Mutations in a minibinder against ClpS

The target is the bacterial ATP-dependent Clp protease adapter protein ClpS.

Target sequence: MHLPPAPRDRYGPGSRTLREAHTVAQPVGPTTTPVRQPGTESEVSPDLPWDVIVWDDPVNLMSYVVFVFKRVFGFPDHLARKLMLEVHEQGRALVASEPREQAERYVHALHGYGLRATMERPS

Starting binder sequence: SYSPEIEREIAEKGLDYEEIRAENLRNFVKENPEALEDFARIAYGDDPEKYAEYLKAIRSGTMTLEEMKAARRQLVEKFKAEAAAQ

The two are predicted to dock like this:
């Protein structure tokens, strides 16, 4: 499996300084040119959460996984370390539970950093 | 072991899966040199000698798959010990 560079791609030569970050410094939002809507989420289906799961990968450096958790989710260091250990010990960890579109953005961001992530309904 | 998605990819990619992942990580570190101090601080911010050694290793961009696995084992042991002490 190939994984694209993260949105930071991110820091280096272009993270959100100017090359790729001028509109999408955070994980891409779908919002840059959408129709301006009168928009109320009350018209949308019930807001059922999706669990975002990160899976263990035999090669990832542990410090890298912690770094990604802090960058994508803003976790404090101790939570990022705890979740990384859980990924290692249990093979996976729940890292977020969000409405579908936000969960999709998290999975996409995690894939951009080269982590294995999926989303699923809570059991 | 691994998620069903990863197991499927291993079946499809065969013996190259781990080396492909290692090469992706090497490329990330080459393209993002400013993140490497954060990596080293996360791993060994409390140990100046290990910090310097780890930072040098990751900056080289040439860690082998075995070296990555060994570094992973060392940090798992370290992080487990830290968690138990808390």
């Amino acid at each position: 499996m190939h994984l694209p560079p993260a949105p930071r791609d991110r820091y280096g030569p272009g993270s959100r300084t100017l090359r790729e970050a001028h509109t999408v410094a955070q994980p891409v939002g779908p919002t840059t040119t959408p129709v301006r809507q009168p928009g109320t989420e009350s018209e949308v289906s019930p807001d059922l959460p999706w669990d975002v799961i990160v899976w263990d990968d035999p090669v990832n450096l542990m410090s890298y996984v912690v770094f990604v958790f802090k960058r994508v989710f803003g976790f404090p260091d101790h939570l990022a370390r705890k979740l990384m250990l859980e990924v290692h010990e249990q093979g996976r960890a729940l890292v977020a539970s969000e409405p579908r579109e936000q969960a999709e953005r998290y999975v996409h961001a995690l894939h951009g950093y080269g982590l294995r992530a999926t989303m699923e309904r809570p059991s | 072991s691994y998620s069903p998605e990863i197991e499927r990819e291993i079946a499809e990619k065969g013996l190259d899966y781990e080396e492909i992942r290692a090469e992706n990580l090497r490329n990330f570190v080459k393209e993002n040199p400013e993140a490497l101090e954060d990596f080293a601080r996360i791993a060994y911010g409390d140990d100046p000698e290990k910090y310097a050694e780890y930072l040098k290793a990751i900056r080289s961009g040439t860690m082998t798959l075995e070296e990555m696995k060994a570094a992973r084992r060392q940090l798992v042991e370290k992080f487990k010990a830290e968690a138990a002490a808390q």

The structures and the effect of each mutation are computed predictions, not measurements.

Candidate 1. p.Arg41Tyr, applied to the starting design, yields a much looser predicted binder. Arg41, in binder helix 3, only grazes target Arg81, yet with tyrosine there the binder cannot be placed reliably on ClpS. So faint a contact does not explain so large a loss. The starting design remains the incumbent, the best so far.

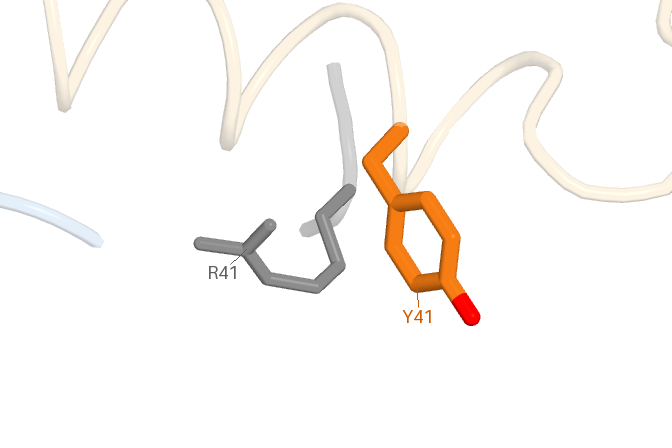
Close-up of p.Arg41Tyr laid onto the earlier pose, with the old side chain gray and the new one orange; target residues, otherwise blue, are too distant to be drawn. Dashes in these pictures mark polar contacts in a single prediction; some don't hold up in repeat predictions, and the text doesn't count them.

Candidate 2. The p.Asp38Glu + p.Leu75Glu variant shows far better predicted binding. Binder position 38, in helix 3, rests against target Phe67 either way. In binder helix 5, Leu75 simply touches target Met62, whereas Glu75 lies against target Leu61 and Met62 and hydrogen-bonds to the backbone of Met62 and Ser63 and to the Ser63 side chain. Backbone NH groups at the start of a helix suit a carboxylate, which probably explains the gain, though neither mutation is tested alone. Both carry forward.

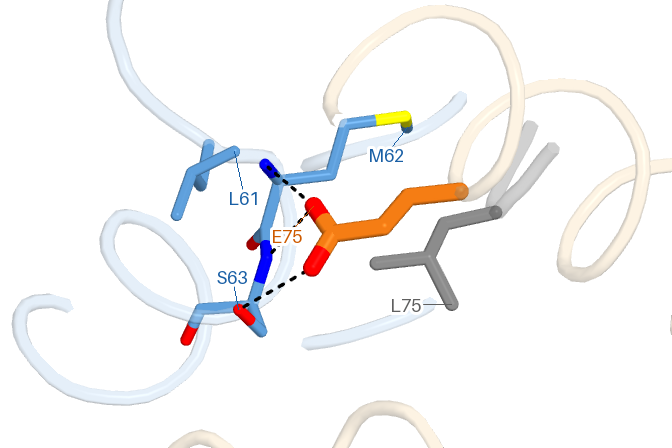
Close-up of p.Leu75Glu with target Leu61, Met62 and Ser63.

Candidate 3. Judged against the incumbent, p.Ser3Tyr + p.Phe79Arg confers greatly diminished predicted binding. Beforehand, Ser3 in a binder loop touches target His111, and Phe79 in binder helix 5 meets target Met62; afterwards there is no dependable pose. A charge beside methionine or extra bulk in the loop could be responsible. Neither mutation is kept.

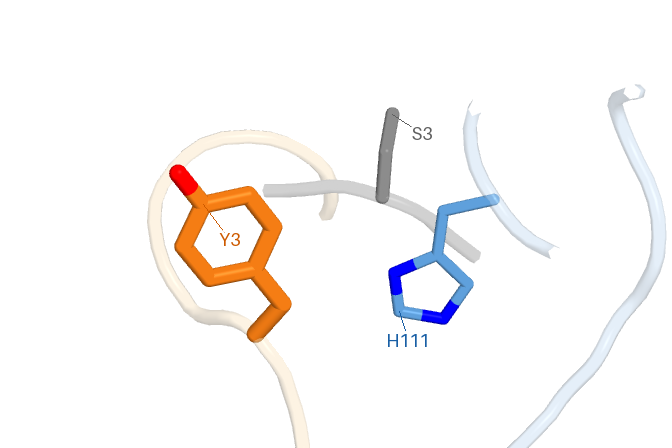
Close-up of p.Ser3Tyr laid onto the earlier pose, with target His111.

Candidate 4. p.Tyr2Ile + p.Phe28Arg yields a binder predicted to be about equivalent to the incumbent. Binder loop position 2 gives up a hydrogen bond to target Asp57 and contact with target Arg116. In binder helix 2, Phe28 nestles against target Tyr64, Phe67 and Tyr113, while Arg28 meets Tyr113 and Gly114. The pose shifts, and new contacts, such as binder Ala35 with target Tyr113, may offset the losses. The incumbent stays.

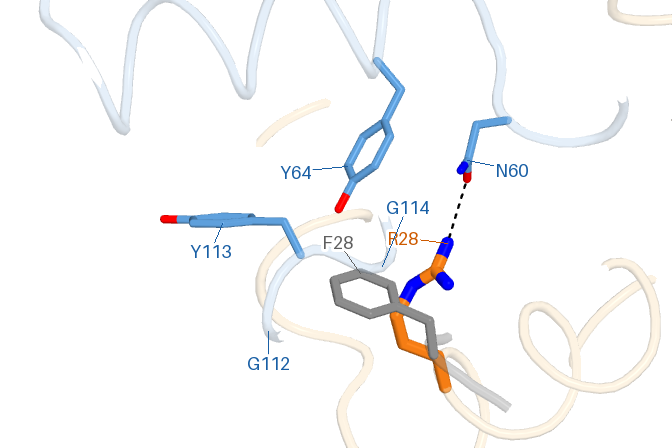
Close-up of p.Phe28Arg, the old binder laid onto the new pose, with target residues including Tyr64, Tyr113 and Gly114.

Candidate 5. The p.Phe39Ile variant shows much better computed binding. Phe39, in binder helix 3, sits against target Tyr64 and Phe67; isoleucine keeps both partners and adds target Ser63. The smaller, branched side chain plausibly fits this helical surface more snugly, a reminder that aromatic target residues need not have an aromatic partner. This becomes the incumbent.

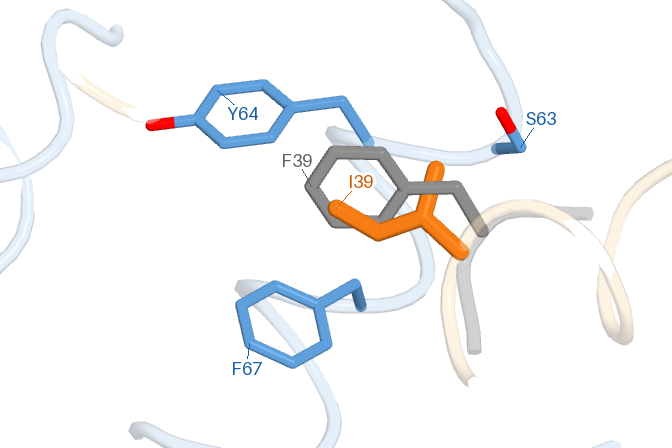
Close-up of p.Phe39Ile with target Ser63, Tyr64 and Phe67.

Candidate 6. Against the incumbent, p.Arg72Leu + p.Glu75Phe confers sharply diminished modelled binding. Arg72, in binder helix 5, forms a salt bridge with target Asp56, hydrogen-bonds to the target backbone at Asp57 and Asn60, and leans on Pro58 and Met62. Binder Glu75 holds target Met62 and Ser63. Neither hydrophobic replacement can supply those polar bonds, a likely reason that no trustworthy pose emerges. Both are set aside.

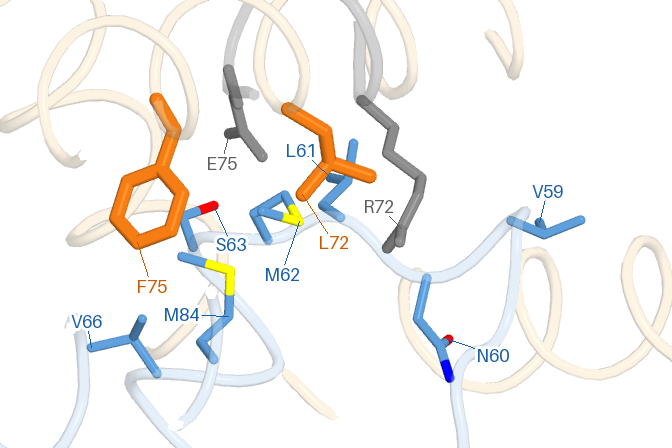
Close-up of p.Arg72Leu + p.Glu75Phe laid onto the earlier pose, with target residues including Asn60, Leu61, Met62 and Ser63.

Candidate 7. p.Met68Phe yields a binder expected to match the incumbent. This position in binder helix 5 trades target Val59 for Leu61, while binder Leu25 loses its own contact with that leucine. The ring appears to redistribute hydrophobic packing with little net gain, and it is not retained.

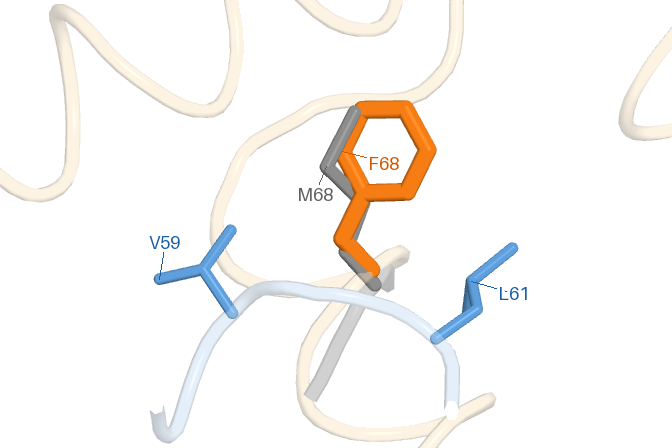
Close-up of p.Met68Phe with target Val59 and Leu61.

Candidate 8. The p.Glu18Gln + p.Phe28Asp variant shows poorer predicted binding. Both positions lie in binder helix 2. Gln18 keeps target Val59 and adds Pro58, but binder Asp28 only brushes target Tyr64, where phenylalanine reaches Tyr64, Phe67 and Tyr113. Aspartate may be too short and polar for this aromatic patch, part of which the long arginine of candidate 4 still reaches. The paired mutation leaves that uncertain, and the incumbent stands.

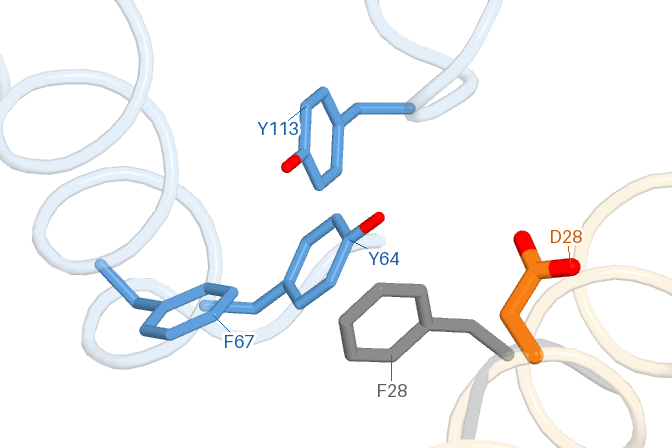
Close-up of p.Phe28Asp with target Tyr64, Phe67 and Tyr113.

Candidate 9. Judged against the incumbent, p.Ile42Val confers much weaker predicted binding. In binder helix 3, valine preserves the packing against target Ser63 and Val66 and the backbone hydrogen bond to target Arg81, but no longer reaches Phe67. Binder Tyr2 also parts from target Arg116. Isoleucine's extra carbon seems to complete a close hydrophobic fit, and Ile42 stays.

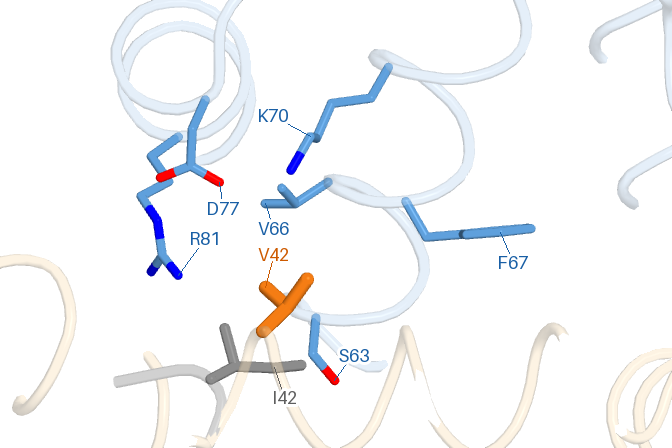
Close-up of p.Ile42Val with target residues including Ser63, Val66, Phe67 and Arg81.

Candidate 10. p.Val76Tyr yields a binder with about the incumbent's computed affinity. Val76, in binder helix 5, touches target Met62 and His88. Tyrosine keeps these, extends to target Leu85 and Glu89, and hydrogen-bonds to the latter. The contacts do not reveal why this larger footprint brings no benefit. Valine is retained.

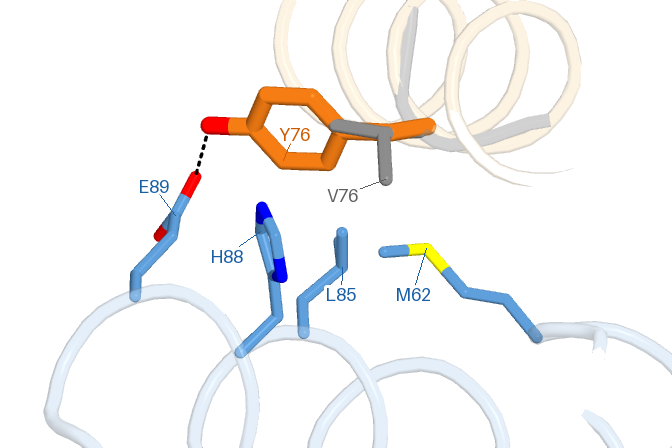
Close-up of p.Val76Tyr with target Met62, Leu85, His88 and Glu89.

Candidate 11. The p.Glu34Asp + p.Glu75Asp variant shows poorer modelled binding. Binder position 34, in helix 3, has no lasting target contact in either form. Binder Asp75 keeps its packing and backbone hydrogen bond with target Met62 but loses Leu61 and the bonds to Ser63. Since the charge is unchanged, shorter reach at position 75 is the likelier cause, although it is not isolated. Neither mutation carries forward.

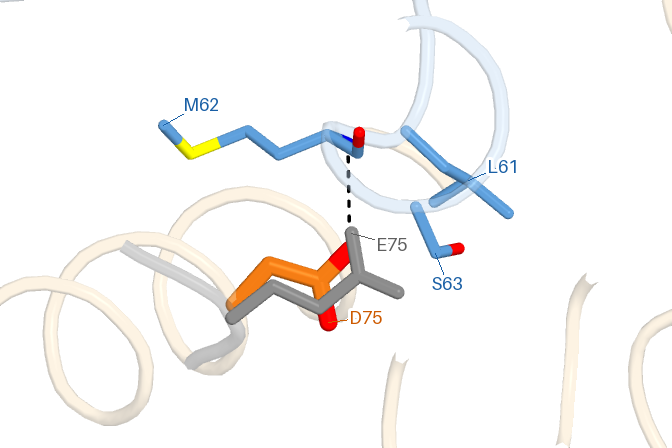
Close-up of p.Glu75Asp with target Leu61, Met62 and Ser63.

Candidate 12. Relative to the incumbent, p.Arg72Met confers greatly diminished predicted binding. Methionine lies against target Pro58 and Leu61, but the salt bridge to target Asp56 and the hydrogen bonds to the Asp57 and Asn60 backbone disappear. Binder Arg21, Ile39 and Met68 lose contacts too. Unlike candidate 6, this isolates position 72, and it suggests that a long side chain is insufficient without arginine's charged, hydrogen-bonding tip. Arg72 stays.

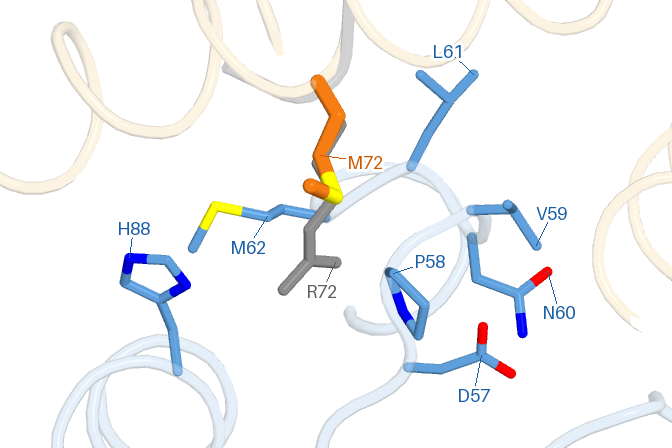
Close-up of p.Arg72Met with target Asp57 through Met62 and His88.

Candidate 13. p.Phe79Leu yields a looser predicted binder. In the incumbent, Phe79 covers target Met62, Val66 and Leu85; leucine keeps Met62 and Leu85 but exchanges Val66 for Arg81. The salt bridge from binder Glu82 to target Arg81 is lost, as is the contact of binder Arg72 with target Met62. The broader ring may fill this surface better and help position its neighbours. The incumbent is unchanged.

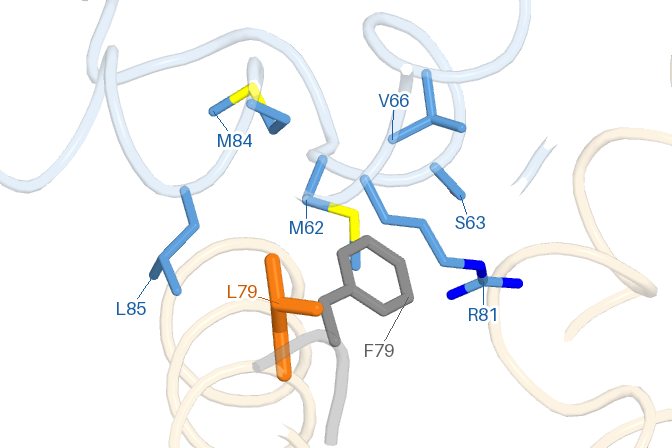
Close-up of p.Phe79Leu with target residues including Met62, Val66, Arg81 and Leu85.

Candidate 14. The p.Leu25Phe variant shows better predicted binding. This position in binder helix 2 meets target Leu61 and Tyr64 both before and after, and elsewhere binder Phe79 gains contact with target Arg81. With the same partners at position 25, the benefit may come from the ring covering them more fully. This becomes the incumbent.

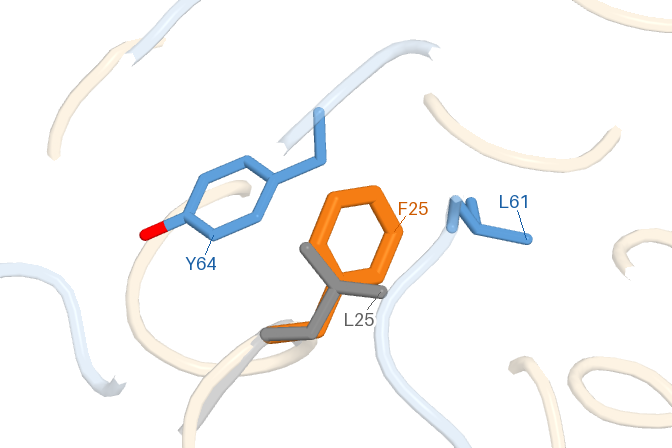
Close-up of p.Leu25Phe, the old binder laid onto the new pose, with target Leu61 and Tyr64.

Candidate 15. Judged against the incumbent, p.Asn24Arg confers essentially no change in expected binding. Asn24, in binder helix 2, touches target Met1 and hydrogen-bonds to the backbone of target Tyr113, whereas arginine merely skims target Met1 and His111. That hydrogen bond apparently contributes little overall, perhaps because water can replace it. Asparagine is kept.

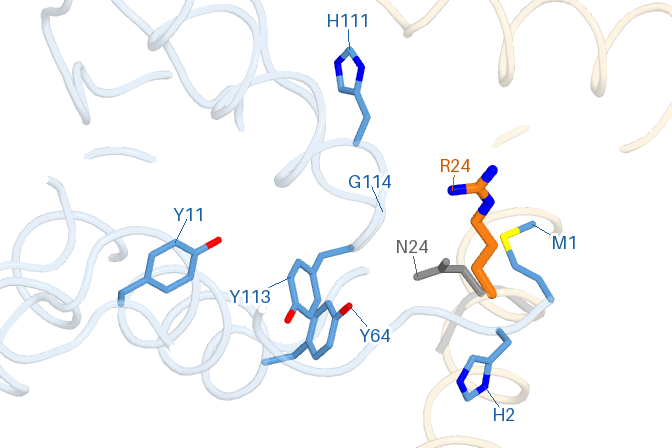
Close-up of p.Asn24Arg with target residues including Met1, His111 and Tyr113.

Candidate 16. p.Glu9Thr + p.Lys80Glu yields a binder predicted to be on a par with the incumbent. Position 9, in binder helix 1, makes no persistent target contact either way. In binder helix 5, Lys80 scarcely reaches target Leu85, His88 and Glu89; glutamate hydrogen-bonds to His88 but brings a negative charge near Glu89. The new bond and the repulsion may cancel. Neither mutation is adopted.

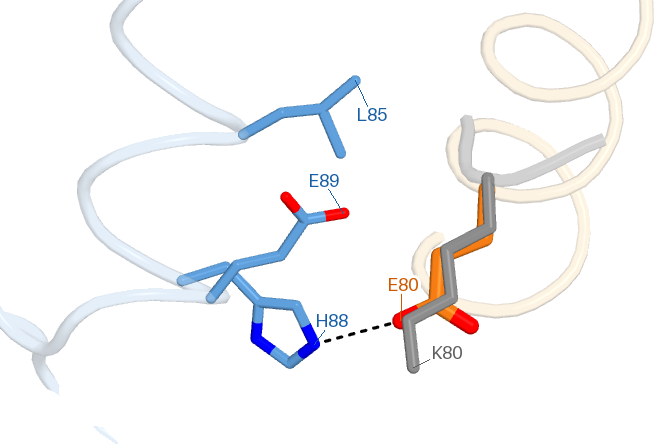
Close-up of p.Lys80Glu with target Leu85, His88 and Glu89.

The best design overall is candidate 14, which carries p.Leu25Phe + p.Asp38Glu + p.Phe39Ile + p.Leu75Glu and is predicted to bind far better than the starting design.

Final binder sequence: SYSPEIEREIAEKGLDYEEIRAENFRNFVKENPEALEEIARIAYGDDPEKYAEYLKAIRSGTMTLEEMKAARRQEVEKFKAEAAAQ

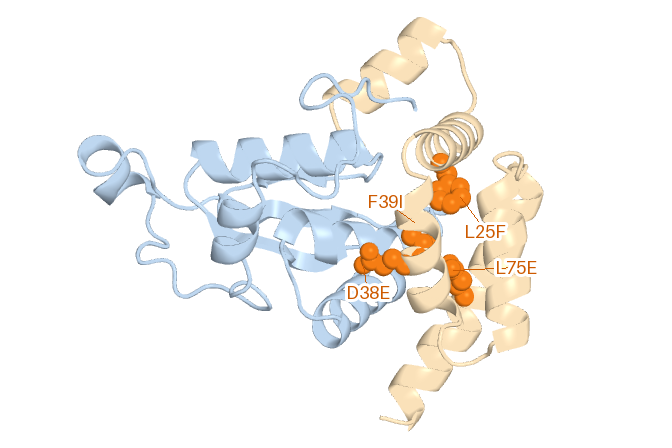
The whole final complex, with the target pale blue, the binder pale orange and the side chains that differ from the start as orange spheres.

The predictions favor a binder that meets the target stretch from Asp56 to Ser63 with two long, charged side chains. Arginine at binder position 72 pairs with target Asp56 and bonds to the adjoining loop backbone, while glutamate at binder position 75 bonds to the start of the target helix at Met62 and Ser63.

Around these anchors, they favor hydrophobic side chains of particular shapes. Isoleucine suits binder positions 39 and 42, against target Ser63 and Phe67. Phenylalanine suits binder position 25, over target Leu61 and Tyr64, and binder position 79, over target Met62 and Leu85. Binder Phe28 faces the target's aromatic patch, although arginine there is tolerated alongside p.Tyr2Ile. Larger rings at binder positions 68 and 76 offer no clear advantage.

The binder changes to avoid, on these predictions, are removing the charged tip at position 72, trimming the side chain at 42 or 79, and placing tyrosine at 41. Less certainly, because each comes paired with another mutation, they also disfavor a shorter or hydrophobic residue at 75, aspartate at 28 and arginine at 79.